Scientist: The target is a tetratricopeptide repeat protein from Nostoc sp., possibly just one domain of it: MKQKPDDVVAYVRLAKLLSDQNKTEAALALFQQALKIEPSVQIYTDLGMWLLDIQKPEEAIAAFQEALRLNPGHQNAAQAFNKLQHNSHDR

The starting binder is a nanobody: QVQLQESGGGLVQAGGSLRLSCAASGTTSGIDYTGWYRQAPGKERELVAGIESGGSTDYADSVKSRFTISRDNAKNTVYLQMNSLKPEDTAVYYCAAQIYSRDFSSYWGQGTQVTVSS

The two are predicted to dock like this:
């Protein structure tokens, strides 16, 4: 399947619209398709933020880790990861 | 703190091989991921290969099958074996270690130059 960067952005935008309609399974599939086309720091970070919005913090941590593997200097992913680690380990 | 010392860079002819080493010292027991990154002039730094503490590896498509990342736990050293080198592999190569157990931390080596002549 031939893909352009514009196609990846459209998939992420559609995923967010579908999530607003409570179609979370369809939204996840679009994030996954976008990552197959172009695994990038921004898409992994967007996925992590979306997973937080739908109350899946363990999966969000994994997404932020993938972003940080690609770019360890990405501040937004690091800050989100740190916040979640404090919450997820709090007992 | 983790300190990383890279070695093994240099000048090599196209088709040749080099092995880069990333020796870790200091508080190394918590390292969750070690990656090799490269930056060519005018380009952004990119992940080349990485290895998890559990042994899983991943590679950039451009180096898949030509490069192999490995780890010697006894020496706290991660290696990048680079075979079939091409001029486009010319870059400064950095290793970086990542720790996830609490706050995210990363530690970088100084970089080692790899130059592949045609």
């Amino acid at each position: 399947m031939k893909q352009k960067p514009d196609d990846v952005v459209a998939y992420v935008r559609l995923a967010k619209l579908l999530s607003d309609q409570n179609k979370t399974e369809a939204a996840l599939a679009l994030f996954q398709q976008a990552l197959k086309i172009e695994p990038s720091v921004q898409i992994y970070t967007d996925l992590g933020m979306w997973l937080l919005d739908i109350q899946k913090p363990e999966e969000a941590i994994a997404a932020f880790q993938e972003a940080l593997r690609l770019n360890p200097g990405h501040q937004n992913a690091a800050q989100a990861f740190n916040k979640l680690q404090h919450n997820s380990h709090d007992r | 703190q983790v300190q990383l010392q890279e070695s093994g860079g240099g000048l090599v002819q196209a088709g040749g091989s080099l092995r880069l080493s990333c020796a870790a010292s200091g508080t190394t027991s918590g390292i969750d991921y070690t990656g090799w990154y490269r930056q060519a002039p005018g380009k952004e730094r990119e992940l080349v290969a990485g290895i998890e503490s559990g042994g899983s590896t991943d590679y950039a498509d451009s180096v898949k099958s030509r490069f192999t990342i490995s780890r010697d736990n006894a020496k706290n050293t991660v290696y990048l074996q680079m075979n079939s080198l091409k001029p486009e592999d010319t870059a400064v190569y950095y290793c970086a270690a990542q720790i996830y157990s609490r706050d995210f931390s990363s530690y970088w080596g100084q970089g080692t130059q790899v130059t592949v002549s045609s």

Where do they meet?

Colleague: On a mostly helical patch of the target running from Q65 to H89, including P72 in a loop. All the structures and binding effects here are computed, not measured. Numbering is sequential along each chain, without an antibody scheme.

The binder's Y33 in CDR1 and E52 in CDR2 meet target R69, E52 through a salt bridge. Framework Y37 and W108 rest against target P72, and Y37 hydrogen-bonds to the R69 backbone. CDR3 supplies Q98, Y100, D103 and F104, among others.

Scientist: How would you describe the impact of Y100F on binding?

Colleague: Negative, the prediction says. Binder Y100 lies against target Q65 and F81, its backbone hydrogen-bonded to Q85. With only the hydroxyl removed, the nanobody docks differently, putting F100 against target Y11, L14 and L30. The contacts don't explain so large a move.

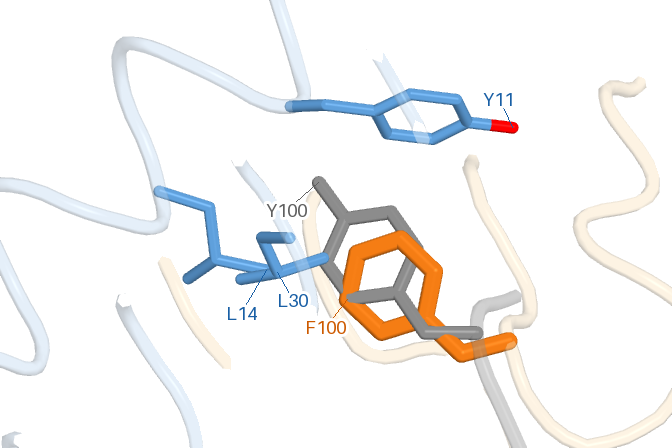
Y100F near target Y11, L14 and L30, with the old binder laid onto the new pose; the old side chain is gray, the new one orange and the target's residues blue. Each close-up shows one of several predicted models, with close polar atoms joined by dashes; only those that persist from model to model count as bonds in the text.

Scientist: Tell me whether Y100I, D103L and S106W together gain or lose affinity.

Colleague: They lose a great deal of predicted affinity, and no reliable pose emerges. Binder D103 originally touches target N82 and hydrogen-bonds to H86, a bond leucine's side chain cannot make. But the ring at 100 also goes, and bulky tryptophan replaces a serine that grazes target P72, so the blame can't be assigned.

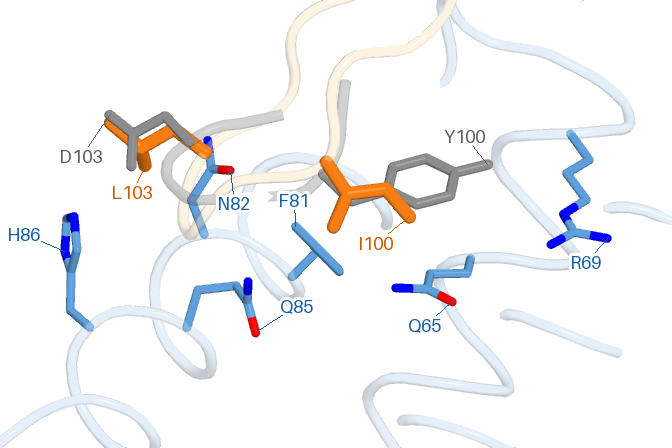
D103L and Y100I laid onto the earlier pose, near target Q65, F81, N82 and H86.

Scientist: Does D103S alone weaken or strengthen the association?

Colleague: It weakens it sharply in the model, leaving the binder's placement uncertain. Serine is polar, but shorter than aspartate and uncharged, so it probably cannot replace the carboxylate facing target H86 and N82.

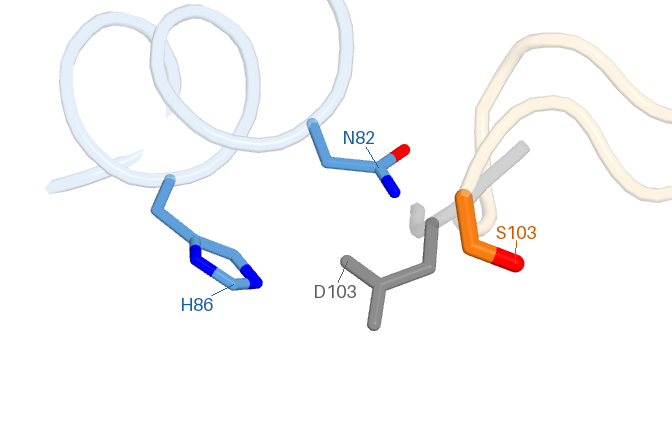
D103S laid onto the earlier pose, beside target N82 and H86.

Scientist: Is the Y100I, S106T variant a stronger binder than the best design so far?

Colleague: No, it is predicted to be weaker, and it docks differently. Binder I100 leaves target Q65 and F81 for Q32 and K36, while T106 hydrogen-bonds to target Y44. Losing the flat ring may loosen the original fit, though neither edit is isolated.

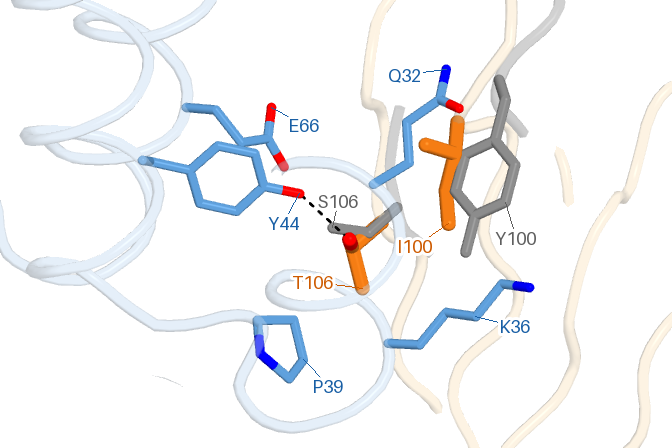
Y100I and S106T near target Q32, K36 and Y44, with the old binder laid onto the new pose.

Scientist: Gain, loss or no change from Y33E with Y100H?

Colleague: A large computed loss, with no dependable pose. Glutamate might seem a natural partner for target R69, but it removes the binder ring lying against that arginine. Histidine meanwhile offers target F81 a smaller, more polar ring. Either could be responsible.

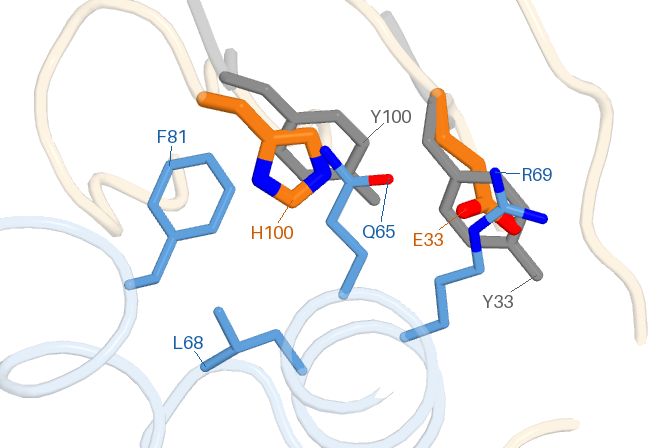
Y100H and Y33E laid onto the earlier pose, near target Q65, L68, R69 and F81.

Scientist: Summarise the binding consequence of S101Y, D103L and F104D.

Colleague: Greatly reduced binding is expected, and the model cannot settle on a complex. Binder F104 covers target L68, P72 and F81, a nonpolar surface where aspartate should be costly to bury. The variant also removes the carboxylate at 103 and enlarges S101 beside target Q85, so the causes are entangled.

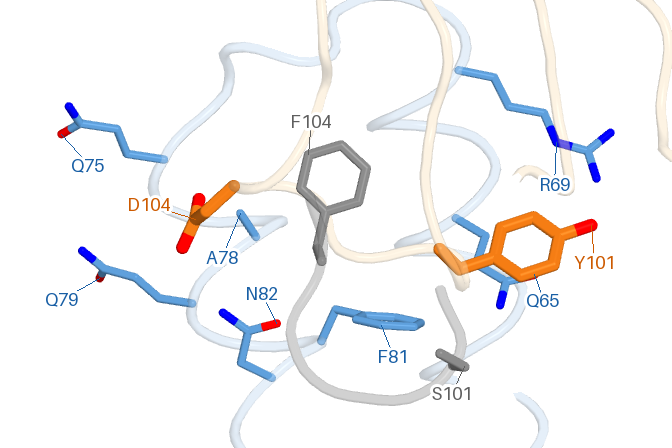
F104D and S101Y laid onto the earlier pose, near target Q65, A78, F81 and N82.

Scientist: What impact do Y33H, Q98Y and D103R have?

Colleague: Strongly negative, by prediction, with no trustworthy placement. Binder Q98 touches target P72 and hydrogen-bonds to the L68 backbone, where tyrosine may be too large. The ring facing target R69 also shrinks, and the charge facing H86 reverses. Any of these could contribute.

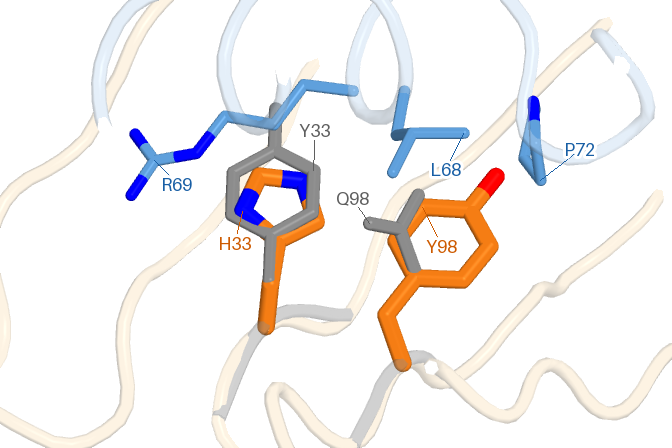
Q98Y and Y33H laid onto the earlier pose, near target L68, R69 and P72.

Scientist: Does Y100F with S101G gain or lose affinity?

Colleague: It gains predicted affinity and becomes the best design so far, so both edits carry forward. Binder F100 keeps target Q65 and F81 and adds L68. The backbone hydrogen bond to target Q85 now comes from G101, where serine hardly made contact. Since Y100F alone fares worse, glycine matters in this pairing, perhaps by letting the loop bend to seat the ring.

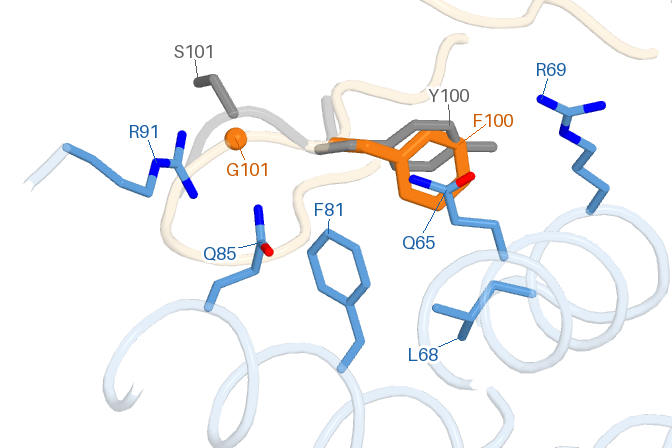
Y100F and S101G beside target Q65, L68, F81 and Q85.

Scientist: On this new background, does D103S weaken or strengthen the association?

Colleague: It weakens the modelled association severely, and the pose becomes unreliable. The revised loop apparently still depends on the aspartate meeting target N82 and H86.

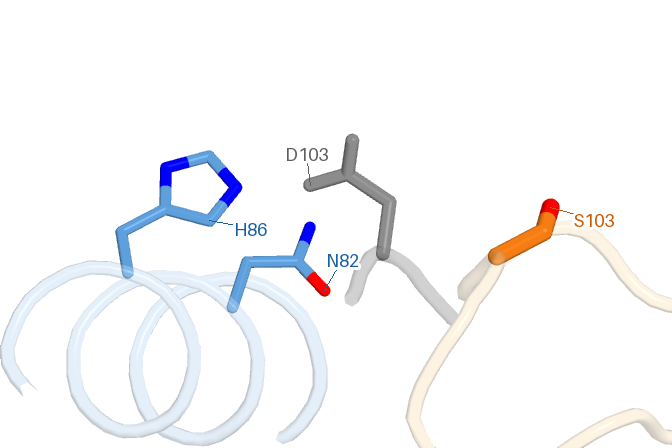
D103S laid onto the earlier pose, next to target N82 and H86.

Scientist: Is the variant with Y33F, F104Y and S106A stronger than the best design so far?

Colleague: Yes, it is predicted to be stronger, and all three edits stay. Binder Y104 retains target L68, P72 and F81 and its backbone bond to N82. It adds contact with A78 and a hydrogen bond to the P72 backbone, a good use for a hydroxyl at a nonpolar patch's edge.

Binder F33 still lies against target R69, and A106 only brushes P72. Elsewhere, F100 picks up target R69, while D103 loses its contact with N82. Y104 shows the clearest change, but this round cannot apportion credit.

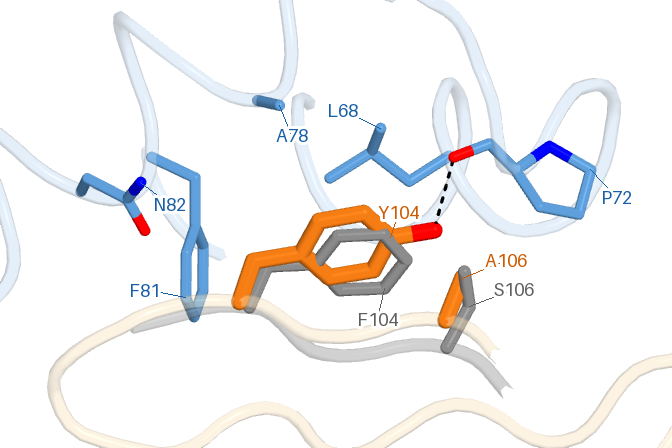
F104Y and S106A with target L68, P72, A78, F81 and N82.

Scientist: With that N82 contact gone, is D103S a gain, a loss or no change?

Colleague: A large predicted loss, again without a credible pose. Binder D103's remaining contact is the hydrogen bond to target H86, which suggests that this bond matters, though aspartate may also help shape the loop.

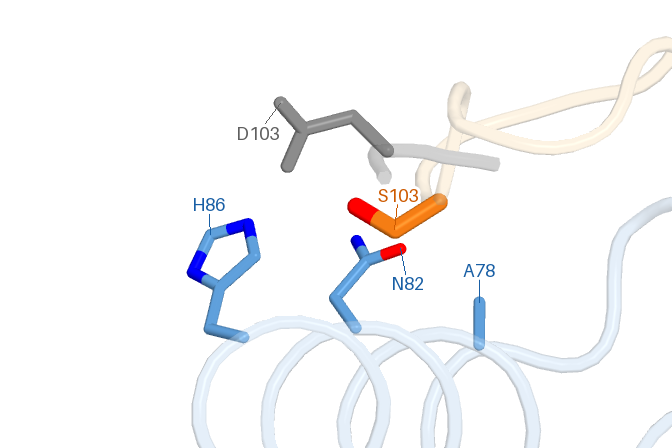
D103S laid onto the earlier pose, near target A78, N82 and H86.

Scientist: Summarise the consequence of Q98L.

Colleague: Enhanced binding in the model, making this the best design so far. Binder position 98 gives up its hydrogen bond to the target L68 backbone, keeps P72 and gains R69. Binder E52 largely lets go of R69. Leucine against the proline ring and arginine's hydrocarbon stem seems worth more than the lost bond.

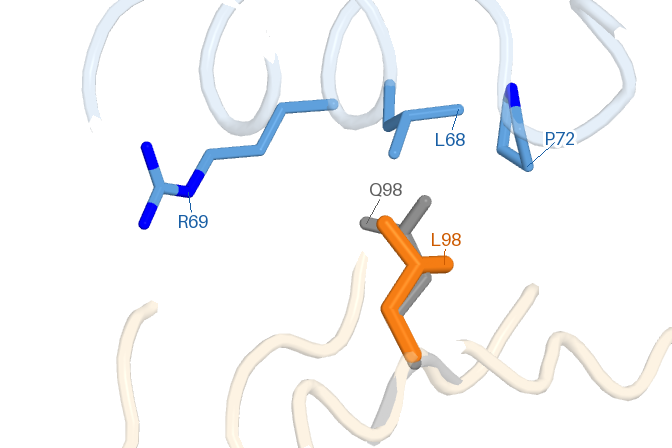
Q98L beside target L68, R69 and P72.

Scientist: How would you describe the impact of L98F with R102Y?

Colleague: Strongly negative, as computed. Binder F98 still meets target R69 and P72, but F100 loses R69. Binder R102 lies against target H89 and makes a backbone hydrogen bond to H86; tyrosine loses both and merely rests on H86. Crowding at 98 and a shifted loop at 102 are both plausible.

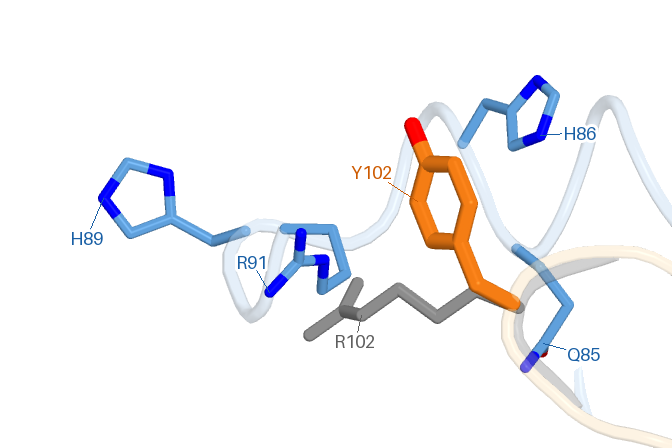
R102Y near target Q85, H86, H89 and R91.

Scientist: Tell me whether Y104M gains or loses affinity.

Colleague: It loses affinity in the prediction. Methionine still covers target L68, P72 and F81, but gives up A78 and the hydrogen bond to the P72 backbone. Binder D103 regains target N82, evidently without compensating. Nonpolar bulk alone seems unable to match tyrosine.

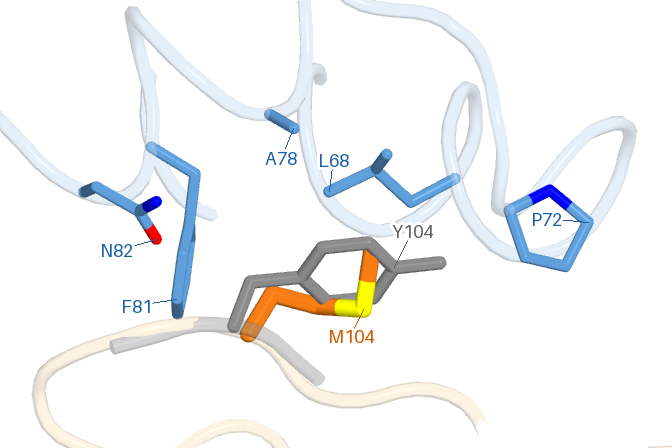
Y104M among target L68, P72, A78, F81 and N82.

Scientist: Does Y104H weaken or strengthen the association?

Colleague: It is expected to weaken it. Histidine keeps the hydrogen bond to the target P72 backbone, but its smaller ring no longer lies against P72 or A78. Binder R102 loses its bond to target H86, while D103 regains N82. Taken with methionine, this suggests position 104 needs both coverage and a hydrogen-bond donor.

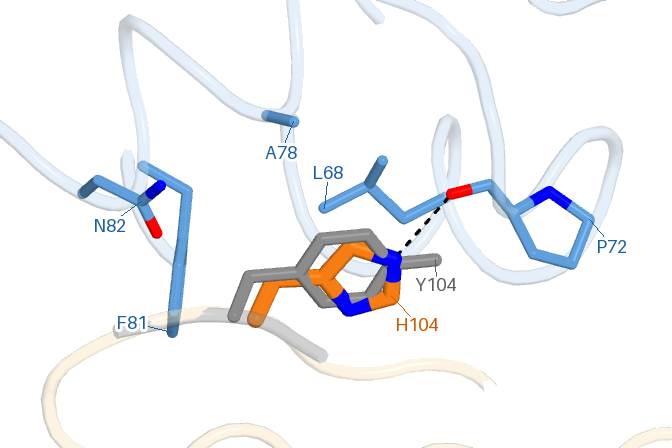
Y104H among target L68, P72, A78, F81 and N82.

Scientist: Is E52I with Y104S stronger than the best design so far?

Colleague: No, it is predicted to be far weaker, with no convincing pose. Binder E52 only skims target R69 by now, whereas serine at 104 removes the ring covering target L68, P72, A78 and F81. That seems the likelier cause, though E52I is never tested alone.

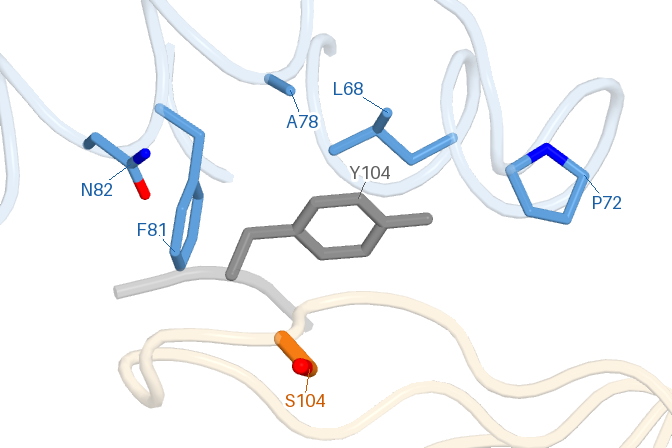
Y104S laid onto the earlier pose, near target L68, P72, A78 and F81.

Scientist: Gain, loss or no change from F100L with R102L?

Colleague: A predicted loss. Binder L100 keeps target Q65 and F81 but loses L68 and R69, although E52 moves back against R69. Binder L102 preserves the backbone bond to target H86 and the contact with H89. The contacts point toward position 100, but losing arginine's charge could also count.

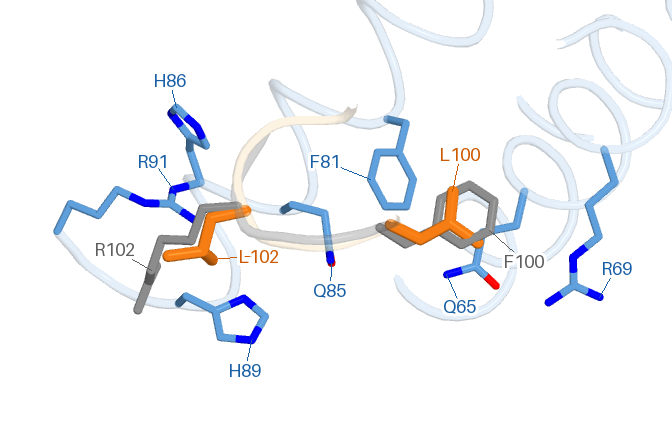
F100L and R102L near target Q65, R69, F81, H86 and H89.

Scientist: Which design is best overall?

Colleague: The one carrying Y33F, Q98L, Y100F, S101G, F104Y and S106A. Its interface is confidently modelled, and its predicted binding is far better than the starting design's: QVQLQESGGGLVQAGGSLRLSCAASGTTSGIDFTGWYRQAPGKERELVAGIESGGSTDYADSVKSRFTISRDNAKNTVYLQMNSLKPEDTAVYYCAALIFGRDYSAYWGQGTQVTVSS

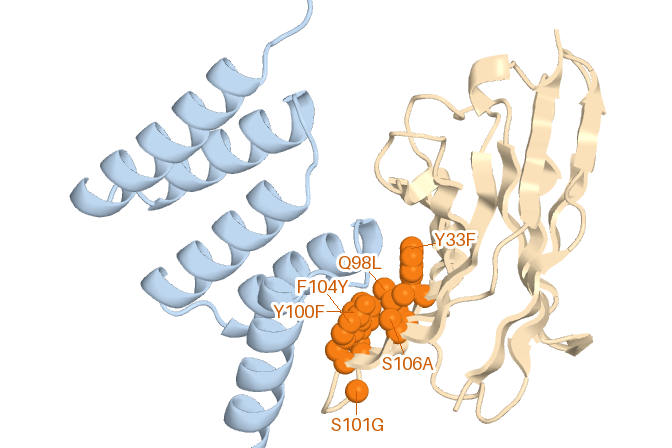
The final complex, with the target pale blue, the binder pale orange and the side chains that differ from the start as orange spheres.

Scientist: So what does this target want from a binder?

Colleague: The predictions favor nonpolar coverage of target L68, P72, F81 and the stem of R69, bordered by hydrogen bonds. In the binder, that means tyrosine at 104 for both ring and hydroxyl, leucine at 98, and phenylalanine at 100 paired with glycine at 101. Aspartate at 103 holds target H86, helped by the backbone of R102. The favored design also keeps a ring at 33 against target R69, and Y37 and W108 against P72, though those two are never varied.

The predictions argue against serine at 103, methionine or histidine at 104, and Y100F without the neighboring glycine. Large aromatics at 98, aliphatic residues at 100 and small or acidic ones at 104 also fare poorly, but only in combinations, so those warnings are less certain.